Designing a minibinder for a Sce7726 family protein

A site that combines an exposed strand with a hydrophobic patch poses two chemical problems. The strand's backbone offers hydrogen bonds that demand precise alignment, while the patch, bordered by polar and charged groups, offers a greasy surface with a shape of its own. The target here, a Sce7726 family protein from Ramlibacter henchirensis, presents such a site. All structures and binding outcomes below come from computational prediction, and none has been measured.

The target sequence, possibly one domain of the protein: MFEELQIEHGSARVDLALIGSELQAYELKSDADDFGRLHNQIHAYNRVFDRITIVTGPLHAQGALKIVPSWWGVMCVSRNAAGALVGETLREASLHDRQDPQSIAMLLWRDEALLALQAEAEQHKTSTRATRTQLQAELARTLGLSALRTAVAQFLLNRTFSIKVPTRSAPSGGLSHPDANYLDSRFQL

The starting minibinder, 91 residues long: NPPRTETEIVGELDIEVKPVLDENGKRIFEMKTSVIMDVKIRHIDKDGNATDVYPHIDYKETKYIENPEALAMELIKALMGYKMLVESFLQ

Predicted complex (target, then binder):
Amino acid sequence: MFEELQIEHGSARVDLALIGSELQAYELKSDADDFGRLHNQIHAYNRVFDRITIVTGPLHAQGALKIVPSWWGVMCVSRNAAGALVGETLREASLHDRQDPQSIAMLLWRDEALLALQAEAEQHKTSTRATRTQLQAELARTLGLSALRTAVAQFLLNRTFSIKVPTRSAPSGGLSHPDANYLDSRFQL
Amino acid sequence: NPPRTETEIVGELDIEVKPVLDENGKRIFEMKTSVIMDVKIRHIDKDGNATDVYPHIDYKETKYIENPEALAMELIKALMGYKMLVESFLQ
Repeated sequence: MFEELQIEHGSARVDLALIGSELQAYELKSDADDFGRLHNQIHAYNRVFDRITIVTGPLHAQGALKIVPSWWGVMCVSRNAAGALVGETLREASLHDRQDPQSIAMLLWRDEALLALQAEAEQHKTSTRATRTQLQAELARTLGLSALRTAVAQFLLNRTFSIKVPTRSAPSGGLSHPDANYLDSRFQL
Repeated sequence: NPPRTETEIVGELDIEVKPVLDENGKRIFEMKTSVIMDVKIRHIDKDGNATDVYPHIDYKETKYIENPEALAMELIKALMGYKMLVESFLQ
């Protein structure tokens, strides 16, 4: 179904992943975000996911079409006149060939990688003392990309089914805030 | 020394999705969304006088969603909406 994923040894994190017959990712860039780190994110996402979509607010939607690879989808999320959130697809994501088996295998925990090796090869000899990294590398060498994707998807679907996004910011300076006494029942997600 | 605003946020978006049955026995998704957020906004005038306000958000919504594609869209909207909400207080 979906989950928030760490990739590249936990040094990068995907905002939303959808897990099914294909691995799908969504990168969320609001109007306030800049695109300065996008090139590194593009590389990391291409190594793992089959379809990737950048989701923007209205100010960045048209620019994103020019910045991301042609196989990336582009979606705009905005509020309509009633204040409700609306998503609009500007370009559909398409399959690509930049995936890397090692990067996909790195999504698995040690015990998941061990089980995947044992399940995929009836004669595979796997040490129970191998490290997570050793098991991930062996899995990437042993399975073809399609089999690896399927095995990874099965384990990821068995993980979490909820999303929690904690927010904590320290006091920061800025220009005057327009609505200091805001209490509003019109708020919608 | 222009007037300025200092903002502190403590909050959380919480999304829970589970399969349920509709009135006809079809499997659909129940999506429960909760936002709890405490904001401190300090307005400092050009003379250095501070006025503090403390907005609070306690939002809950339940949606029933028929298929995985629609569920993905609702999740994307919720995540983007929360991000936009946080940013509206920081700018």

The binder's first strand pairs with the target's backbone between I163 and G174, and its helix lies across target L16, Y26, L28 and V55. Each design makes edits to the parent, meaning the best design so far. Edits always refer to binder residues.

Q: What does P55V+Y59V+E61K do, in a loop and the fourth strand?

A: The design ranks about level with the parent, which stays. Valine at 59 gives up tyrosine's packing against target F187 and L189, while K61 settles against L189. Position 55 loses only a faint touch on target Y182. The gain and losses may offset each other.

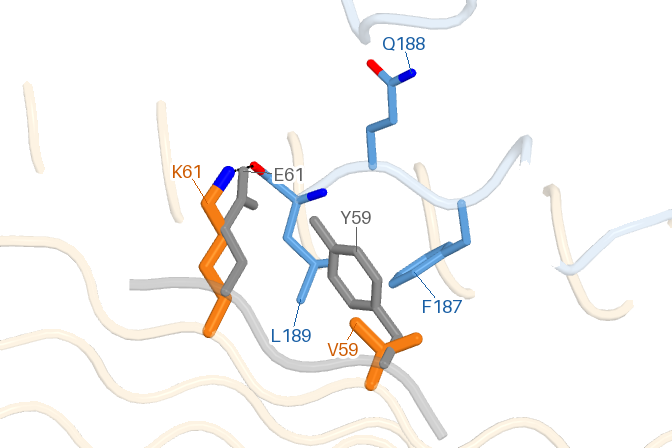
Y59V and E61K near target F187, Q188 and L189, with old side chains gray, new ones orange and target residues blue. Throughout, dashed lines are the polar contacts of just the one model drawn; the discussion ignores those that don't recur across predictions.

Q: How does R4M+A78F+L85M fare, in the first strand and helix?

A: Predicted binding is essentially unchanged, and the edits are dropped. The larger F78 reaches target F187 and L189, but binder Y59 loses L189. Methionine at 85 meets target F187 as leucine does, and M4 has no lasting contact. The new ring seems mostly to take over existing packing.

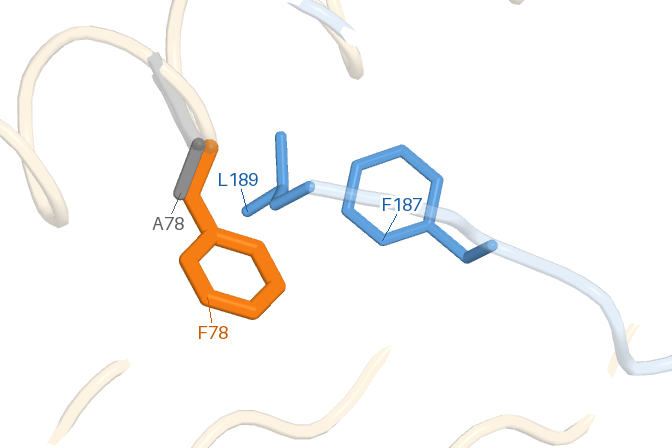
A78F beside target F187 and L189.

Q: What follows from E6L+V17N+L90I, in the first strand and the tail?

A: It is expected to be a far weaker binder and is discarded. In the parent, V17 rests on target F161, while E6 and L90 only graze target S172 and S169. A polar asparagine may suit the aromatic neighbor poorly, but the design cannot be placed reliably on the target, so the cause is unresolved.

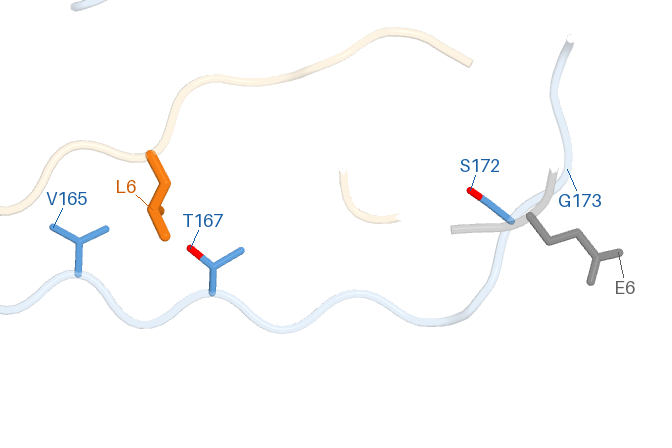
E6L laid onto the parent's pose, near target T167, S172 and G173.

Q: What about I9D+G11P in the first strand, together with K83L in the helix?

A: The ranking hardly moves, so the parent remains. The binder shifts, losing backbone hydrogen bonds to target S169 and T167; proline has no amide hydrogen to donate. L83 still meets target S30 but cannot keep lysine's salt bridge to D33. New packing elsewhere, on target Y26, V77 and L189, may compensate.

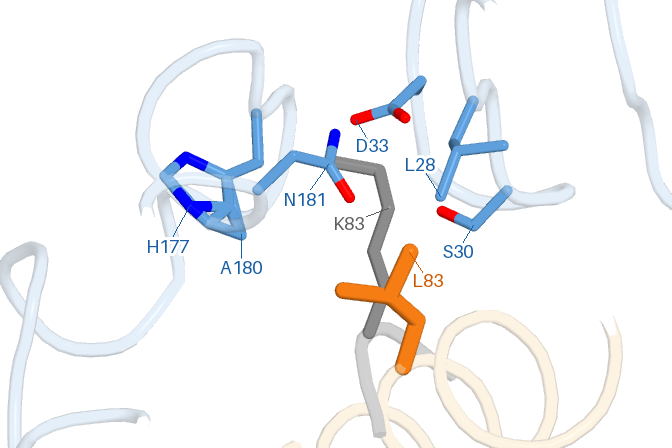
K83L with target L28, S30 and D33.

Q: Does T5V+E8D+E23P, in the first strand and a loop, change the prediction?

A: The design is predicted to bind about as tightly as the parent and is not kept. V5 loses threonine's hydrogen bonds to target G174, L175 and H177, and the shorter D8 leaves target P171. Position 23 makes no lasting contact either way. This end of the strand appears forgiving.

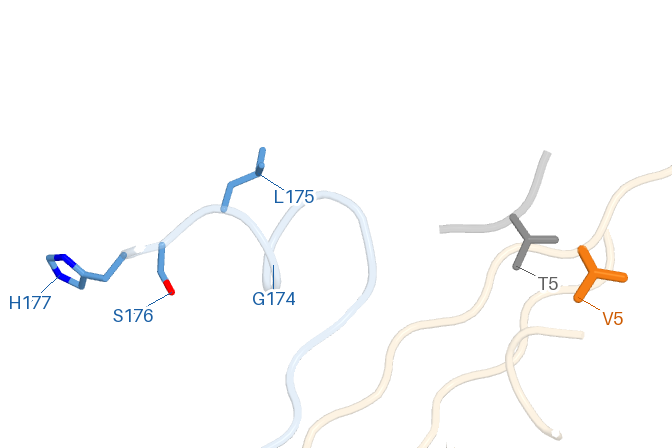
T5V alongside target G174, L175, S176 and H177.

Q: What comes of G11A+K77L+L90Q, spread over strand, helix and tail?

A: These edits are predicted to stabilize the complex, and the design becomes the parent. Where lysine at 77 meets only target L85, leucine contacts target V77, L85, V86 and R186. Binder E74 also gains a salt bridge to target R186. A11 keeps the backbone bond to target T167, and Q90 remains peripheral. Removing a charge from a largely greasy patch plausibly helps, though no edit is tested alone.

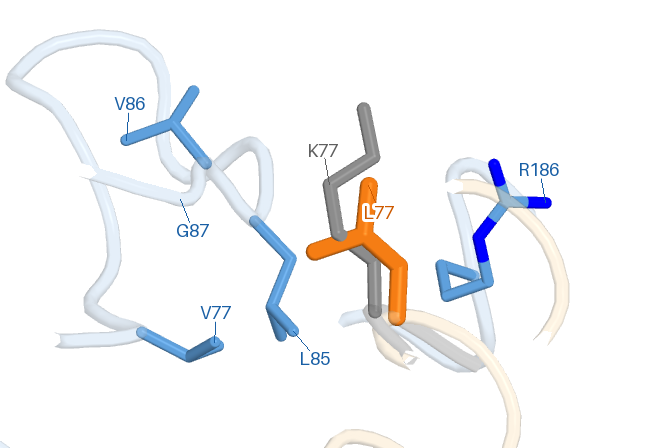
K77L among target V77, L85, V86 and R186.

Q: How does E61D in the fourth strand, with A72F+L85Q in the helix, compare?

A: It ranks far worse and is rejected. Alanine at 72 lightly brushes target L16, L18 and Y26; phenylalanine presses on them and on M1. The binder shifts, and its D14 loses the salt bridge to target K164. Q85 gives up leucine's packing on target F187, and D61 loses a marginal contact. Crowding at 72, polarity at 85 or both could be responsible.

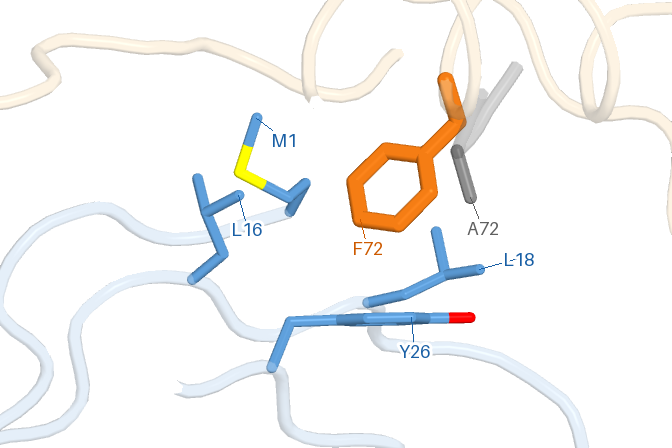
A72F facing target M1, L16, L18 and Y26.

Q: What is the effect of E8D+A11G+Y59F, all in strands?

A: Expected binding stays much the same, as does the parent. D8 still lies against target P171, and G11 retains the backbone bond to target T167. F59 loses tyrosine's contact with target F187 at no evident cost. Tolerance of glycine suggests that A11 is not the main source of the earlier gain.

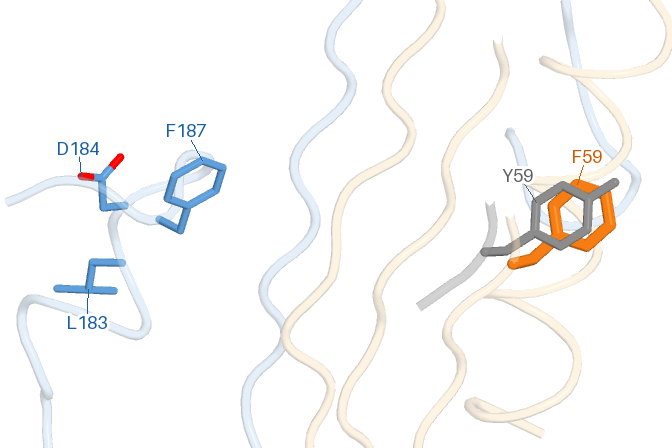
Y59F near target L183, D184 and F187.

Q: Where does E8M+V17I+L71I, in the first strand and helix, land?

A: It ranks alongside the parent and is set aside. Methionine at 8 extends the packing from target P171 to A170, L175 and F187. However, I17 loosens from target F161, I71 leaves target M1, and the salt bridge to target R186 disappears. The added hydrophobic contact may simply balance these losses.

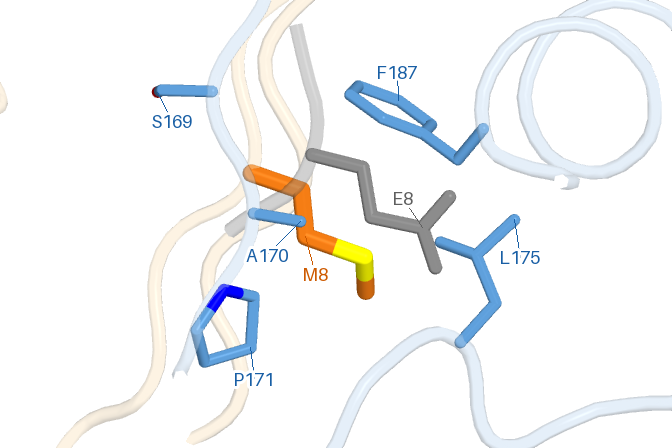
E8M with target A170, P171, L175 and F187.

Q: What happens with I9E+E12W in the first strand and M80R in the helix?

A: The edits are predicted to diminish binding sharply and are dropped. Methionine at 80 nestles among target L28, V55, T56 and V77. Arginine keeps only V77 of these, meeting target S30 and hydrogen bonding to the K29 backbone. E9 loses its bonds to target S169, and W12 leaves target P166. A charge in the hydrophobic patch is a likely cost, though the strand edits may contribute.

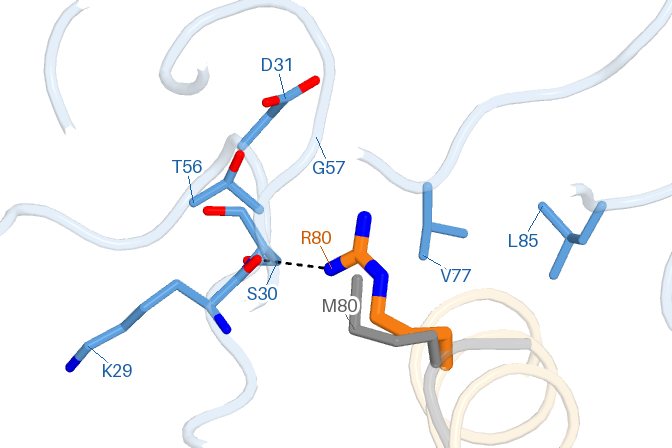
M80R amid target K29, S30, T56 and V77.

Q: How does the complex respond to E16D+A72T+M84L, in the first strand and helix?

A: The design is predicted to bind more tightly and takes over as parent. Threonine at 72 packs against target L18 and Y26, which alanine only skims. D16 stays marginal, and L84 has less contact with target L85 than methionine does. Elsewhere, binder M73 gains target G87, while binder V17 loses target F161. A modest increase in size at 72 may fill space that phenylalanine overfills, but the edits are not separated.

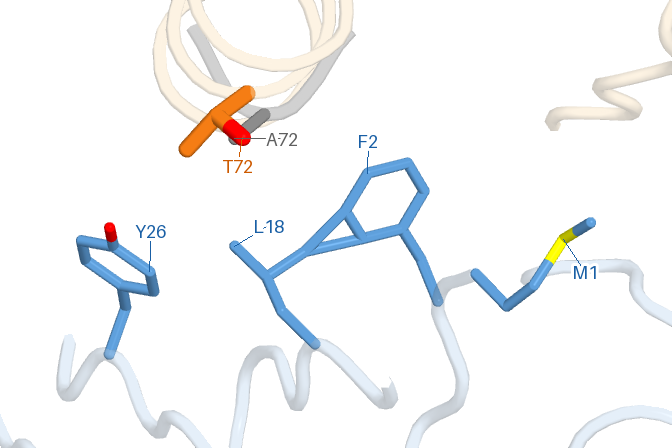
A72T next to target F2, L18 and Y26.

Q: What does E8K+L79I+L85F bring to the first strand and helix?

A: A weaker binder is expected, so the parent stands. Isoleucine at 79 keeps target L28 but trades L16 for V165 as the binder shifts. F85 moves from the fringe of target Y182 and F187 to that of R79, while K8 still meets target P171. Isoleucine branches closer to the backbone than leucine and may fit less well, although bulk at 85 could also matter.

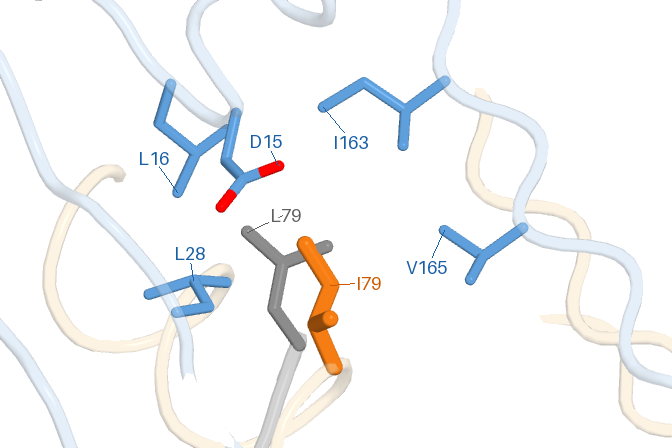
L79I with target L16, L28 and V165.

Q: And E8Y+I76F+L79S, in the same strand and helix?

A: This set is predicted to destabilize the complex greatly and is not carried forward. Small, polar S79 loses leucine's packing on target L16 and L28. F76 meets those residues instead, leaving target Y26 and M75. Y8 gains a hydrogen bond to target H177, but the binder shifts and loses one to S172. Disruption of the helix's hydrophobic fit is a reasonable explanation.

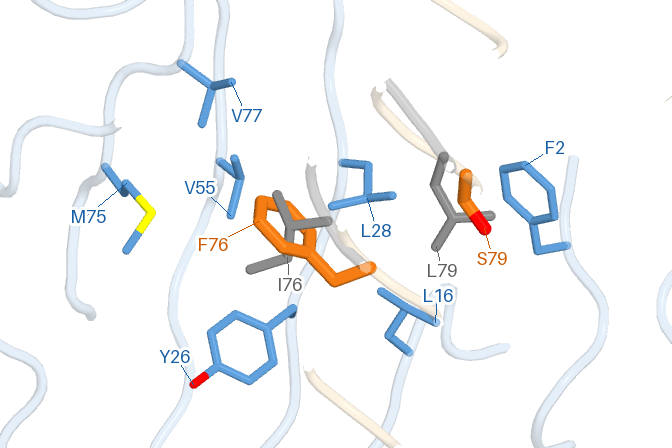
I76F and L79S near target L16, Y26, L28, V55 and M75.

Q: What results from D14Y in the first strand and V86R+S88P late in the helix?

A: No clear change in binding is predicted, and the parent is retained. Y14 exchanges the salt bridge to target K164 for wider packing that includes S162. R86 adds a hydrogen bond to target T167, while P88 loses serine's bond to target Y182. These polar contacts seem exchangeable.

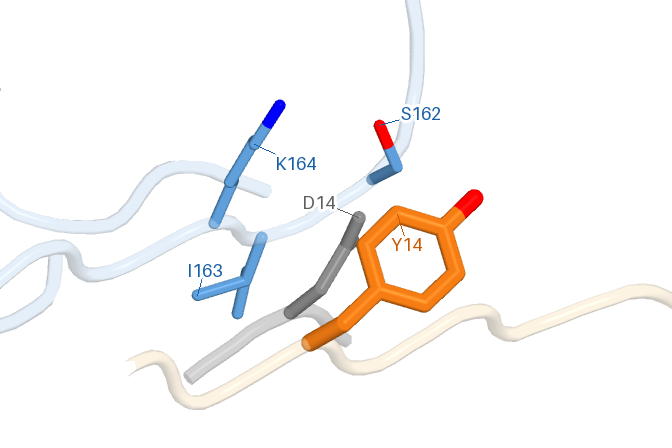
D14Y beside target S162, I163 and K164.

Q: How do the strand edits A11G+E12L+Y59D turn out?

A: The design roughly ties with the parent and does not replace it. G11 preserves the backbone bond to target T167, and L12 packs on target K164 as well as P166. D59 loses tyrosine's contacts with target R186, F187 and Q188, and the binder shifts. Once more, the ring at 59 looks dispensable.

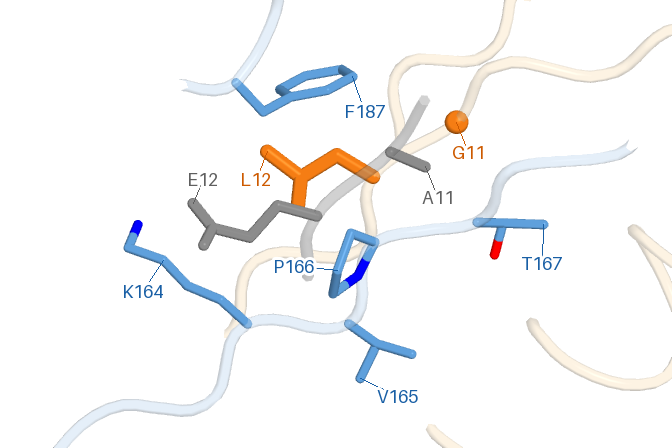
E12L and A11G along target K164, V165, P166 and T167.

Q: What does L77A+M80Y+Q91L do, in the helix and tail?

A: It is expected to bind about equally well, leaving the parent in place. A77 gives up most of leucine's packing, and L91 leaves target P178. Y80 keeps target V55 and V77, adds S30 and T56, and hydrogen bonds to the target backbone at K29 and G57. Tyrosine may compensate for the smaller residue at 77, or the absence of lysine there may matter more than leucine's bulk.

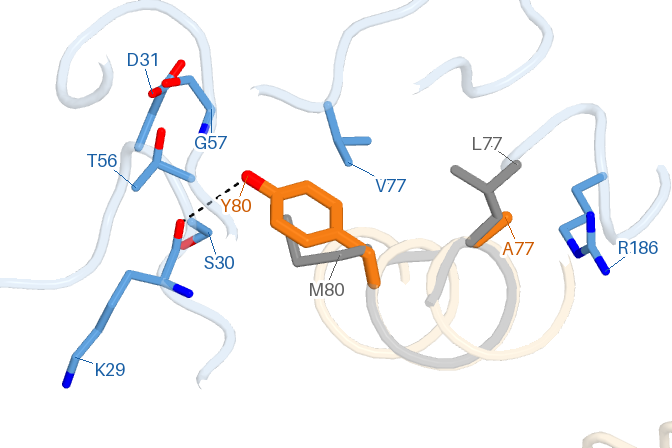
M80Y and L77A with target K29, S30, T56, G57 and V77.

The best design overall combines G11A+K77L+L90Q with E16D+A72T+M84L. It ranks far better than the start, and its interface is predicted with confidence.

Its sequence: NPPRTETEIVAELDIDVKPVLDENGKRIFEMKTSVIMDVKIRHIDKDGNATDVYPHIDYKETKYIENPEALTMELILALMGYKLLVESFQQ

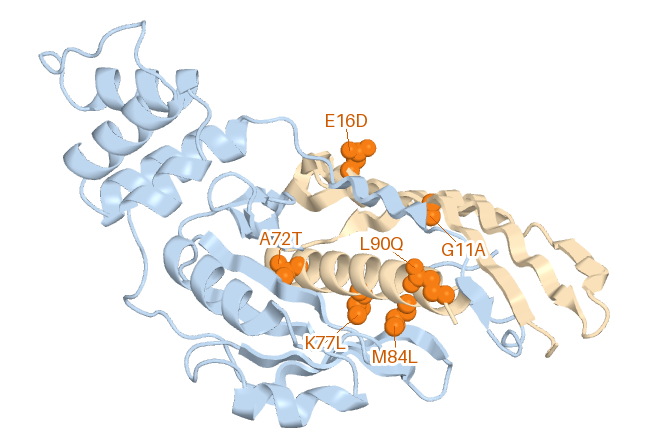
The final complex, with the target pale blue, the binder pale orange and side chains that differ from the start as orange spheres.

The predictions favor a binder whose helix fits the hydrophobic patch closely. Binder I76 covers target Y26, V55 and M75, and binder L79 covers target L16 and L28. Around them, the favored choices are a modest side chain such as threonine at 72, an uncharged one such as leucine at 77, and methionine at 80, where tyrosine is also tolerated. Because the edits come in groups, these preferences are inferences.

The best model also pairs binder positions 5 to 15 with the target strand through backbone hydrogen bonds. Side chains at binder 8, 11, 12 and 14 can vary, as can 59 in the fourth strand. The predictions argue against a bulky ring at binder 72 or 76, replacing L79, or arginine at 80, and they cast doubt on asparagine at 17 and glutamine or phenylalanine at 85. Overall, they favor filling the patch with side chains of suitable size while keeping strand and helix seated together.